User: How can a nanobody grip a mostly helical surface that mixes greasy side chains, charged groups and exposed backbone? The target is the bacterial large ribosomal subunit protein uL22.

Target sequence: MEGKAISRYVRSSPRRARLVADLVRGLPVEEAYAVLQYCRKRAATPVLKTLRSAVSNALSSAGTLQLRVEDLRIAELRIDEGPSLKRFRAMSMGRVGRVRRRTSHITVVVTSATGRV

Starting nanobody: QVQLQESGGGLVQAGGSLRLSCAASGRIFSDNDMGWFRKAPGKEREFVAAITSSDGSTYYADSVKGRFAFSRDNAKNTVYLQMNSLKPEDTAVYYCVAGFIFPVGGRYYYLPLYWGQGTQVTVSS

The two are predicted to dock like this:
């Protein structure tokens, strides 16, 4: 059984988000929650939120109680670069400068596969 | 580190009321759905109640629904379980837990991640 969730346009750079993703990629879901809750990086919050959505989707797809959260692990955790957001900032001498804000798309897939990683 | 401190347990007569409290560290309190489990002698631990961090929605085991009320005080990082109309079968060690609620159709799954030390509730007849 599989569950997937995507958070698009997350306001975190792909580099920062990947650092967090690397901490938990491939882990059992229970362990991943613990790691992300103690992680002080700002990107931990959107990764955790996406993981929670993926778990909920897996449980809903199962339709019964035979699938438990303890049986799930992260099968895929991918950070894709989203569009850069432009905003204006006063720079100097009456000029308006543009500052790019990086965004990310977070994809999480969890599975109840019985194989070991 | 995660610290969950229960209080408010004790001895009460059947039909009586008791209020349990659980204080948690601020980040655990804000990032988790708080809950209560209980363990009666000769039985396995069972879910009692949970309250979401997002909007304060509450969930109850059928055996306690209508008698127990779960609430949270975000300013004090504390949750309360008001237990009314207590019965001898409510006698158990009550554990405060932190974890996550996952709705599954018309049912709920609660994943407990952190456990308190427990507080004894004894209901005499």
């Amino acid at each position: 059984m599989e569950g997937k969730a995507i958070s698009r346009y997350v306001r975190s750079s792909p580099r920062r988000a990947r650092l967090v993703a690397d901490l938990v990629r491939g882990l059992p879901v229970e362990e991943a929650y613990a790691v992300l809750q103690y992680c002080r990086k700002r990107a931990a919050t959107p990764v955790l939120k996406t993981l929670r959505s993926a778990v909920s989707n897996a449980l809903s797809s199962a339709g019964t109680l035979q699938l438990r959260v303890e049986d799930l692990r992260i099968a895929e955790l991918r950070i894709d670069e989203g569009p850069s957001l432009k905003r204006f900032r006063a720079m100097s001498m009456g000029r308006v400068g543009r500052v790019r804000r990086r965004t990310s798309h977070i994809t999480v897939v969890v599975t109840s596969a019985t194989g070991r990683v | 580190q995660v610290q969950l401190q229960e209080s408010g347990g004790g001895l009460v007569q059947a039909g009586g009321s008791l209020r349990l409290s659980c204080a948690a560290s601020g980040r655990i309190f804000s990032d988790n759905d708080m809950g209560w489990f209980r363990k009666a002698p000769g039985k396995e631990r069972e879910f009692v109640a949970a309250i979401t961090s997002s909007d304060g929605s509450t969930y109850y085991a059928d055996s306690v629904k209508g008698r127990f009320a779960f609430s949270r005080d975000n300013a004090k990082n504390t949750v309360y379980l008001q237990m009314n109309s207590l019965k001898p079968e409510d006698t158990a060690v009550y554990y405060c837990v932190a974890g996550f609620i996952f709705p599954v159709g018309g049912r709920y799954y609660y994943l407990p991640l952190y456990w308190g030390q427990g507080t004894q509730v004894t209901v005499s007849s």

Advisor: It has to cover nonpolar patches while giving polar groups suitable partners. In the starting model, the binder's CDR3 lies across the target's Y33, L59 and V69, while CDR1 reaches Q37, C39 and R52. Numbering is sequential along each chain, with no antibody scheme. All structures here are computed, as is every verdict on whether binding strengthens, weakens or holds. Each variant is compared with the baseline, the best design so far.

User: What does I28R+Y109Q do?

Advisor: It scores above the starting design and becomes the baseline. In CDR1, isoleucine only grazes the target's Q37, whereas arginine rests against it and hydrogen-bonds to T45 and the backbone of C39 and K41. In CDR3, glutamine gives up tyrosine's contacts with the target's R68 and E70 but bonds to the backbone of L67 and V69. Some contacts elsewhere disappear, and either replacement could account for the gain.

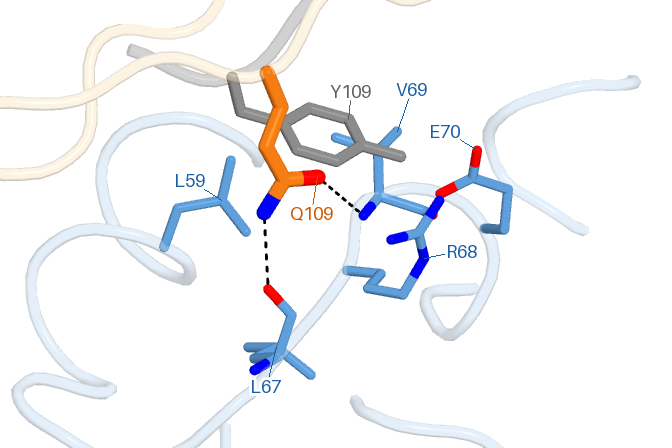
Y109Q near the target's L67, R68, V69 and E70, with the old side chain gray, the new one orange and target residues blue. Only one of the repeated predictions is pictured each time, with dashes for its possible hydrogen bonds; the text goes by what most predictions agree on, which may be fewer bonds.

User: What about reversing just one, with Q109Y?

Advisor: That scores below the baseline. Tyrosine regains the target's R68 and E70 but loses the backbone bonds. Glutamine's amide can both donate and accept hydrogen bonds, which probably suits this exposed backbone, and Q109 stays.

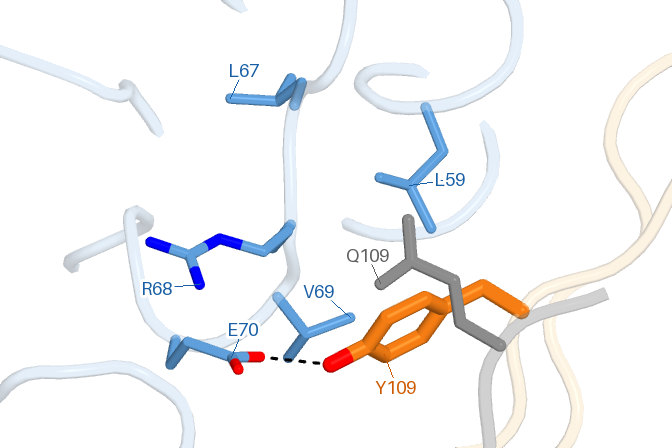
Q109Y beside the target's L67, R68, V69 and E70.

User: And F102W, in CDR3?

Advisor: The variant falls below the baseline and is dropped. Phenylalanine sits among the target's Y33, R52, V55, L59 and V69. Tryptophan keeps these, adding S56 and a bond to the R52 backbone, but the binder's L113 loses the target's Y33. The larger ring may disturb neighboring packing.

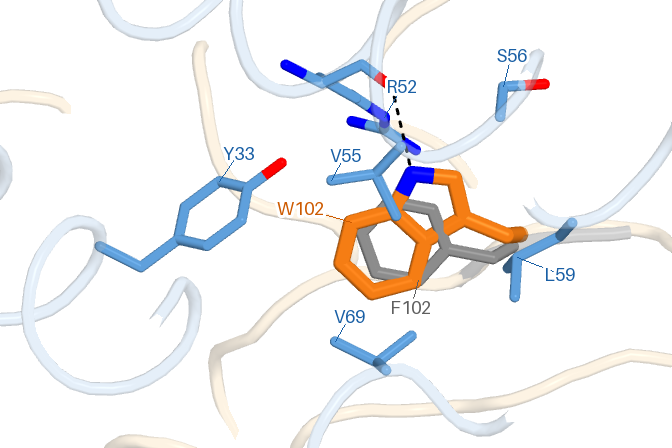
F102W among the target's Y33, R52, V55, S56, L59 and V69.

User: How does D33S+S53V fare?

Advisor: It scores far below the baseline. The binder's D33, in CDR1, forms a salt bridge with the target's R52, which S53 in CDR2 only brushes. The variant cannot be placed reliably, so its contacts are unknown. Losing the charge is a plausible cause, though valine may contribute.

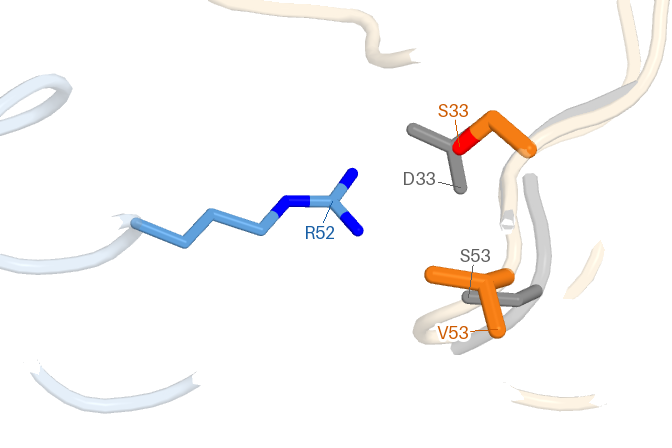
D33S+S53V laid onto the baseline's pose, near the target's R52.

User: What happens with S53D+L111I?

Advisor: This pair lands below the baseline. Aspartate adds a salt bridge to the target's R52, but the binder's I101 loses its backbone bond to that residue. At CDR3 position 111, isoleucine keeps the target's E30 and trades Y33 for V69. An added salt bridge does not guarantee a better design, and neither replacement is kept.

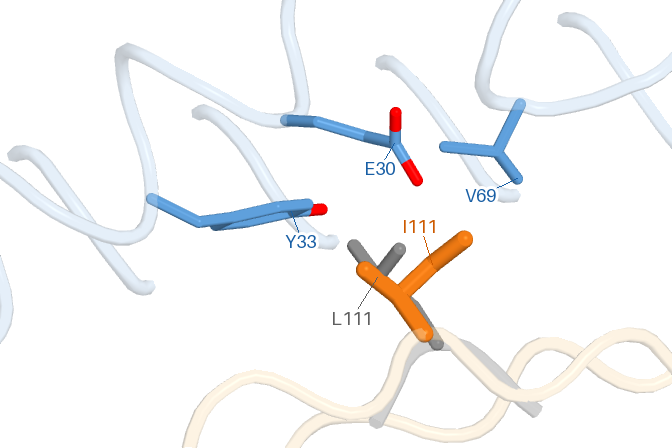
L111I beside the target's E30, Y33 and V69.

User: What does V104F do in CDR3?

Advisor: It scores above the baseline and is carried forward. Valine touches the target's L59, while phenylalanine spans L59 and S60, and the binder's L111 gains V69 and E70. The broad ring probably covers this helix surface more fully.

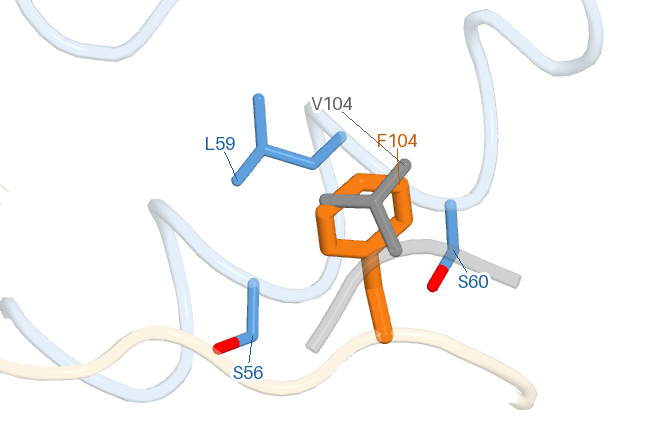
V104F near the target's S56, L59 and S60.

User: With F104 in place, how does Q109Y compare?

Advisor: It comes in far below the baseline. Glutamine here lies against the target's L59, R68 and V69 and bonds to the L67 and V69 backbone. Tyrosine yields no dependable binding geometry, so the cause is uncertain, but Q109 remains.

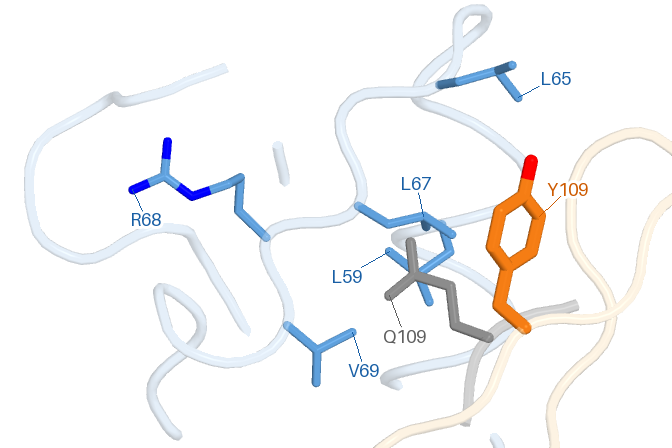
Q109Y with the target's L59, L65, L67, R68 and V69.

User: And D33L alone?

Advisor: The score drops far below the baseline, and the model finds no convincing placement. Leucine cannot form the salt bridge to the target's R52. This isolates binder position 33 and suggests that its negative charge helps anchor the complex.

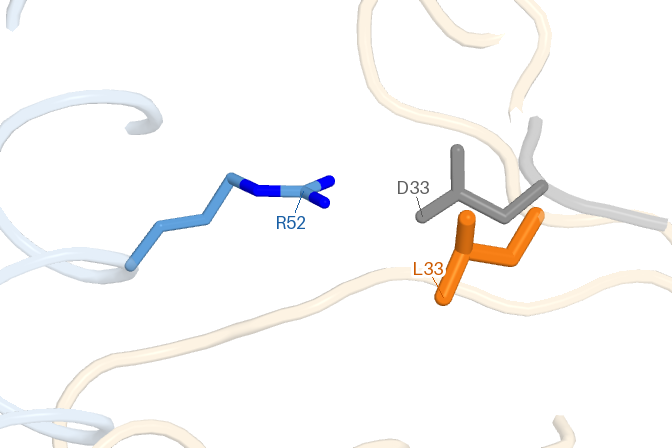
D33L laid onto the baseline's pose, beside the target's R52.

User: What about D31E, in CDR1?

Advisor: It scores about level with the baseline, which keeps D31. Aspartate makes no lasting contact, and the longer glutamate only skims the target's T45, L48 and R52, apparently too lightly to matter.

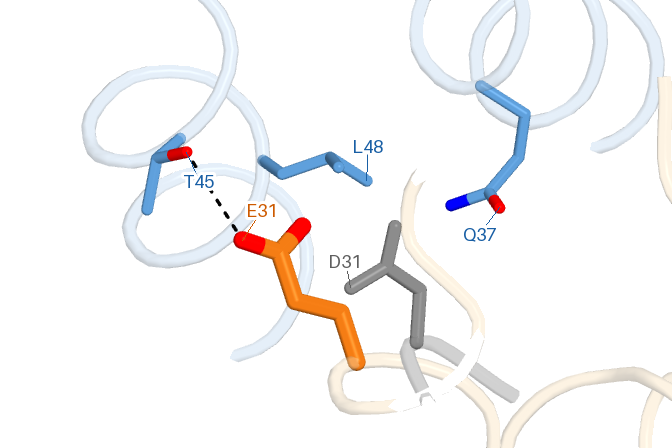
D31E near the target's Q37, T45 and L48.

User: How does R28T+L113G do?

Advisor: Far below the baseline is where it scores. Arginine rests on the target's Q37 and bonds to its backbone, while L113 in CDR3 covers the target's Y33. Neither threonine nor glycine holds a contact. Both probably lack the reach, though their effects cannot be separated.

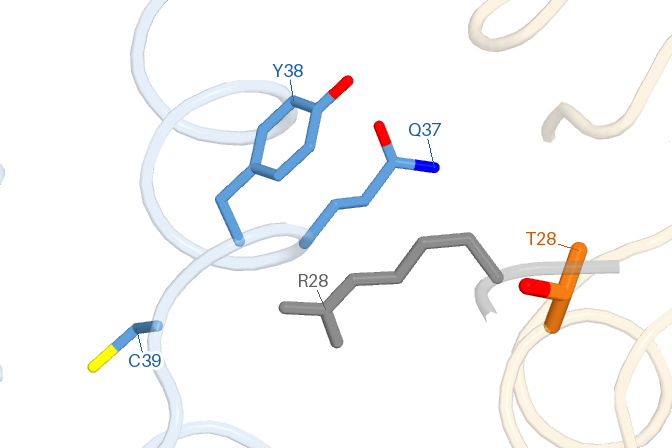
R28T near the target's Q37, Y38 and C39.

User: And F104V+Q109M?

Advisor: This too scores far below the baseline. Valine loses the target's S60 and scarcely reaches L59. Methionine keeps L59 but loses R68, V69 and the backbone bonds, having no amide to make them. Both losses fit the earlier single replacements at these positions.

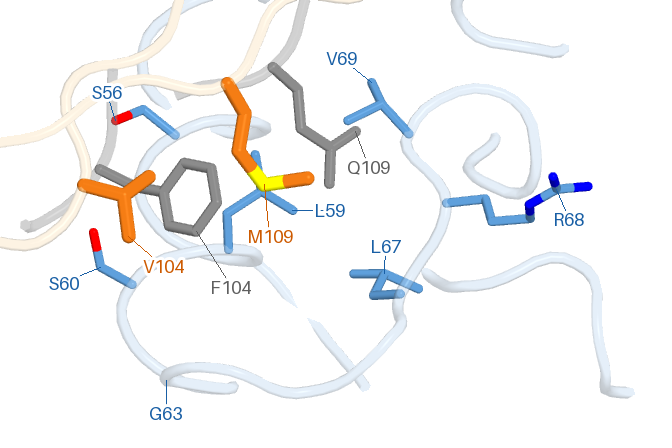
F104V+Q109M near the target's L59, S60, L67, R68 and V69.

User: What comes of F100A+I101V, in CDR3?

Advisor: The pair scores above the baseline and replaces it. Alanine keeps phenylalanine's contact with the target's Y33 but loses L48. Valine preserves the backbone bond to R52, which needs no particular side chain. The contacts do not explain the gain, although a large ring at 100 is evidently dispensable here.

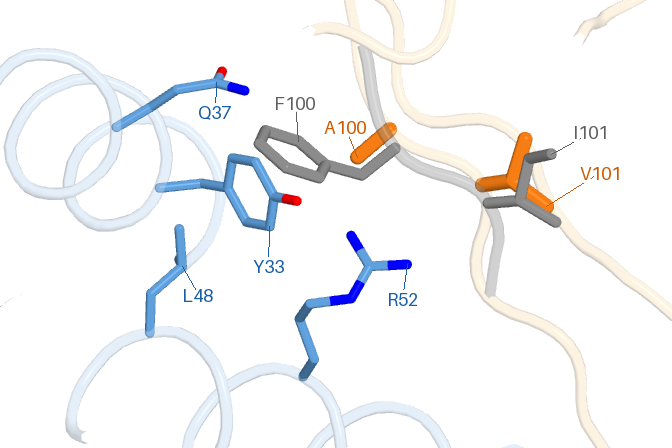
F100A+I101V near the target's Y33, Q37, L48 and R52.

User: What about R107N+L111F, also in CDR3?

Advisor: It ends up far below the baseline. Asparagine touches the target's L65 but loses arginine's bond to the G63 backbone. Phenylalanine meets the same E30, V69 and E70 as leucine, while the binder's Q109 no longer packs against V69. The lost bond, crowding by the ring, or both may be responsible.

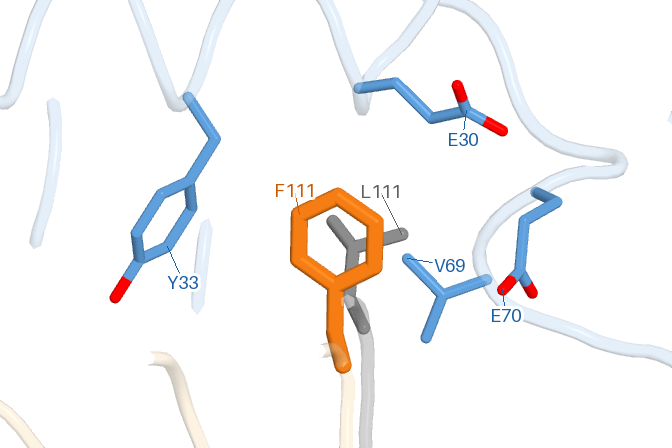
L111F beside the target's E30, Y33, V69 and E70.

User: And R27Q+F104L?

Advisor: The result is below the baseline. In CDR1, glutamine keeps the target's Y38 and removes a positive charge close to R40, which should ease repulsion. Leucine keeps L59 but loses S60, and the binder's P103 loses its backbone bond to S56. Reduced helix coverage may outweigh any relief, so R27 and F104 stay.

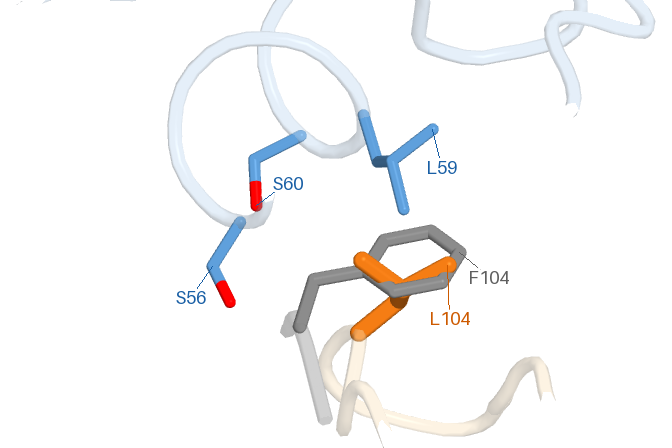
F104L near the target's S56, L59 and S60.

User: How does R28K+L111M compare?

Advisor: It scores above the baseline, and both replacements are kept. Lysine only glances off the target's Q37 and C39, where arginine bonds to the backbone. Methionine retains E30 and V69 and exchanges E70 for Y33. Its flexible chain may fit that patch better, but neither replacement can be credited alone.

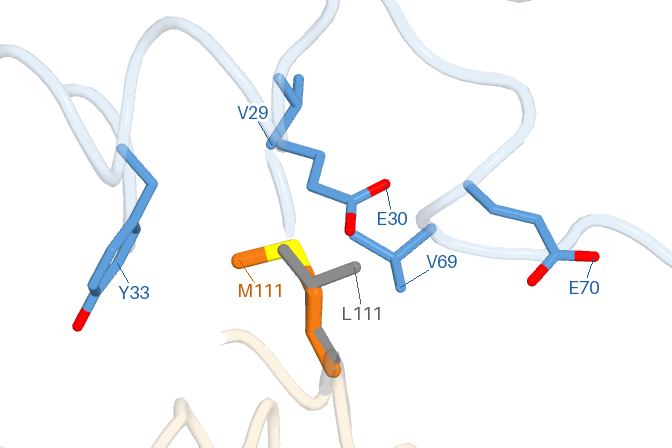
L111M among the target's V29, E30, Y33, V69 and E70.

User: What does Q109Y do in this background?

Advisor: It scores below the baseline. Tyrosine keeps the target's L59 and the V69 backbone bond and adds contacts with R68, V69 and E70, but loses the L67 backbone bond. Elsewhere, the binder's D33 loses R52, F102 loses V69 and R107 loses G63. The ring may gain local contacts at the expense of the wider fit.

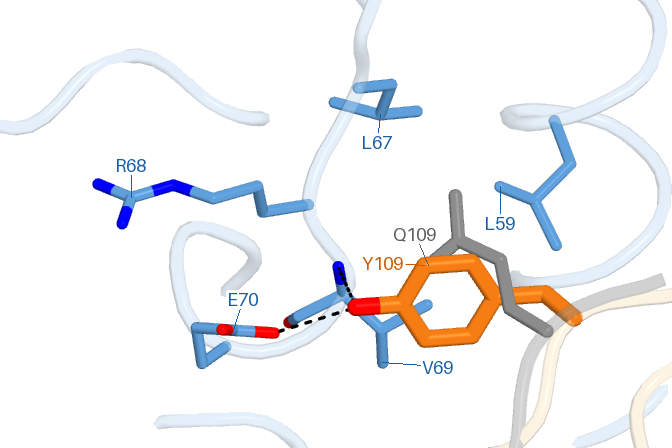
Q109Y beside the target's L59, L67, R68, V69 and E70.

User: Which design is best overall?

Advisor: The one carrying I28K+F100A+I101V+V104F+Y109Q+L111M. It scores far above the start, and its interface is predicted with confidence.

Final sequence: QVQLQESGGGLVQAGGSLRLSCAASGRKFSDNDMGWFRKAPGKEREFVAAITSSDGSTYYADSVKGRFAFSRDNAKNTVYLQMNSLKPEDTAVYYCVAGAVFPFGGRYQYMPLYWGQGTQVTVSS

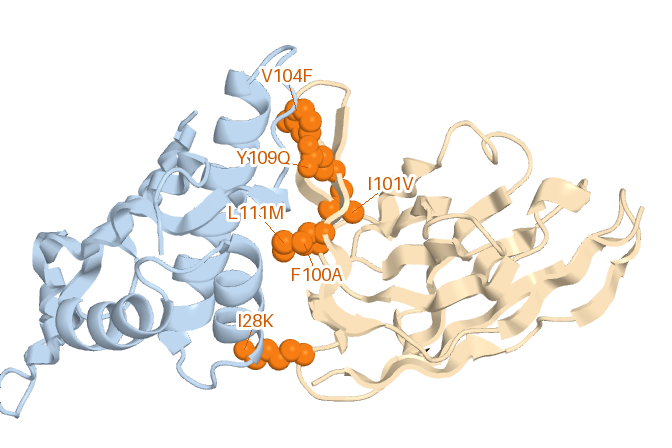
The final complex, with the target pale blue, the binder pale orange and side chains that differ from the start as orange spheres.

User: So what does this target want from a binder?

Advisor: The predictions favor nonpolar CDR3 packing with well-placed polar anchors. The clearest preferences are aspartate at binder position 33 for the target's R52, phenylalanine at 102 among Y33, V55 and V69, phenylalanine at 104 over L59 and S60, and glutamine at 109 for the L67 and V69 backbone.

Evidence from paired replacements is less certain. It favors methionine at 111 and leucine at 113 against the target's E30 and Y33, arginine at 107 reaching the G63 backbone, a long basic residue at 28, and alanine with valine at 100 and 101.

The predictions argue against removing the charge at binder position 33, enlarging 102 to tryptophan, shrinking 104 or putting tyrosine at 109. Extra contacts help only sometimes, and those that come with losses elsewhere need to be weighed against the whole interface.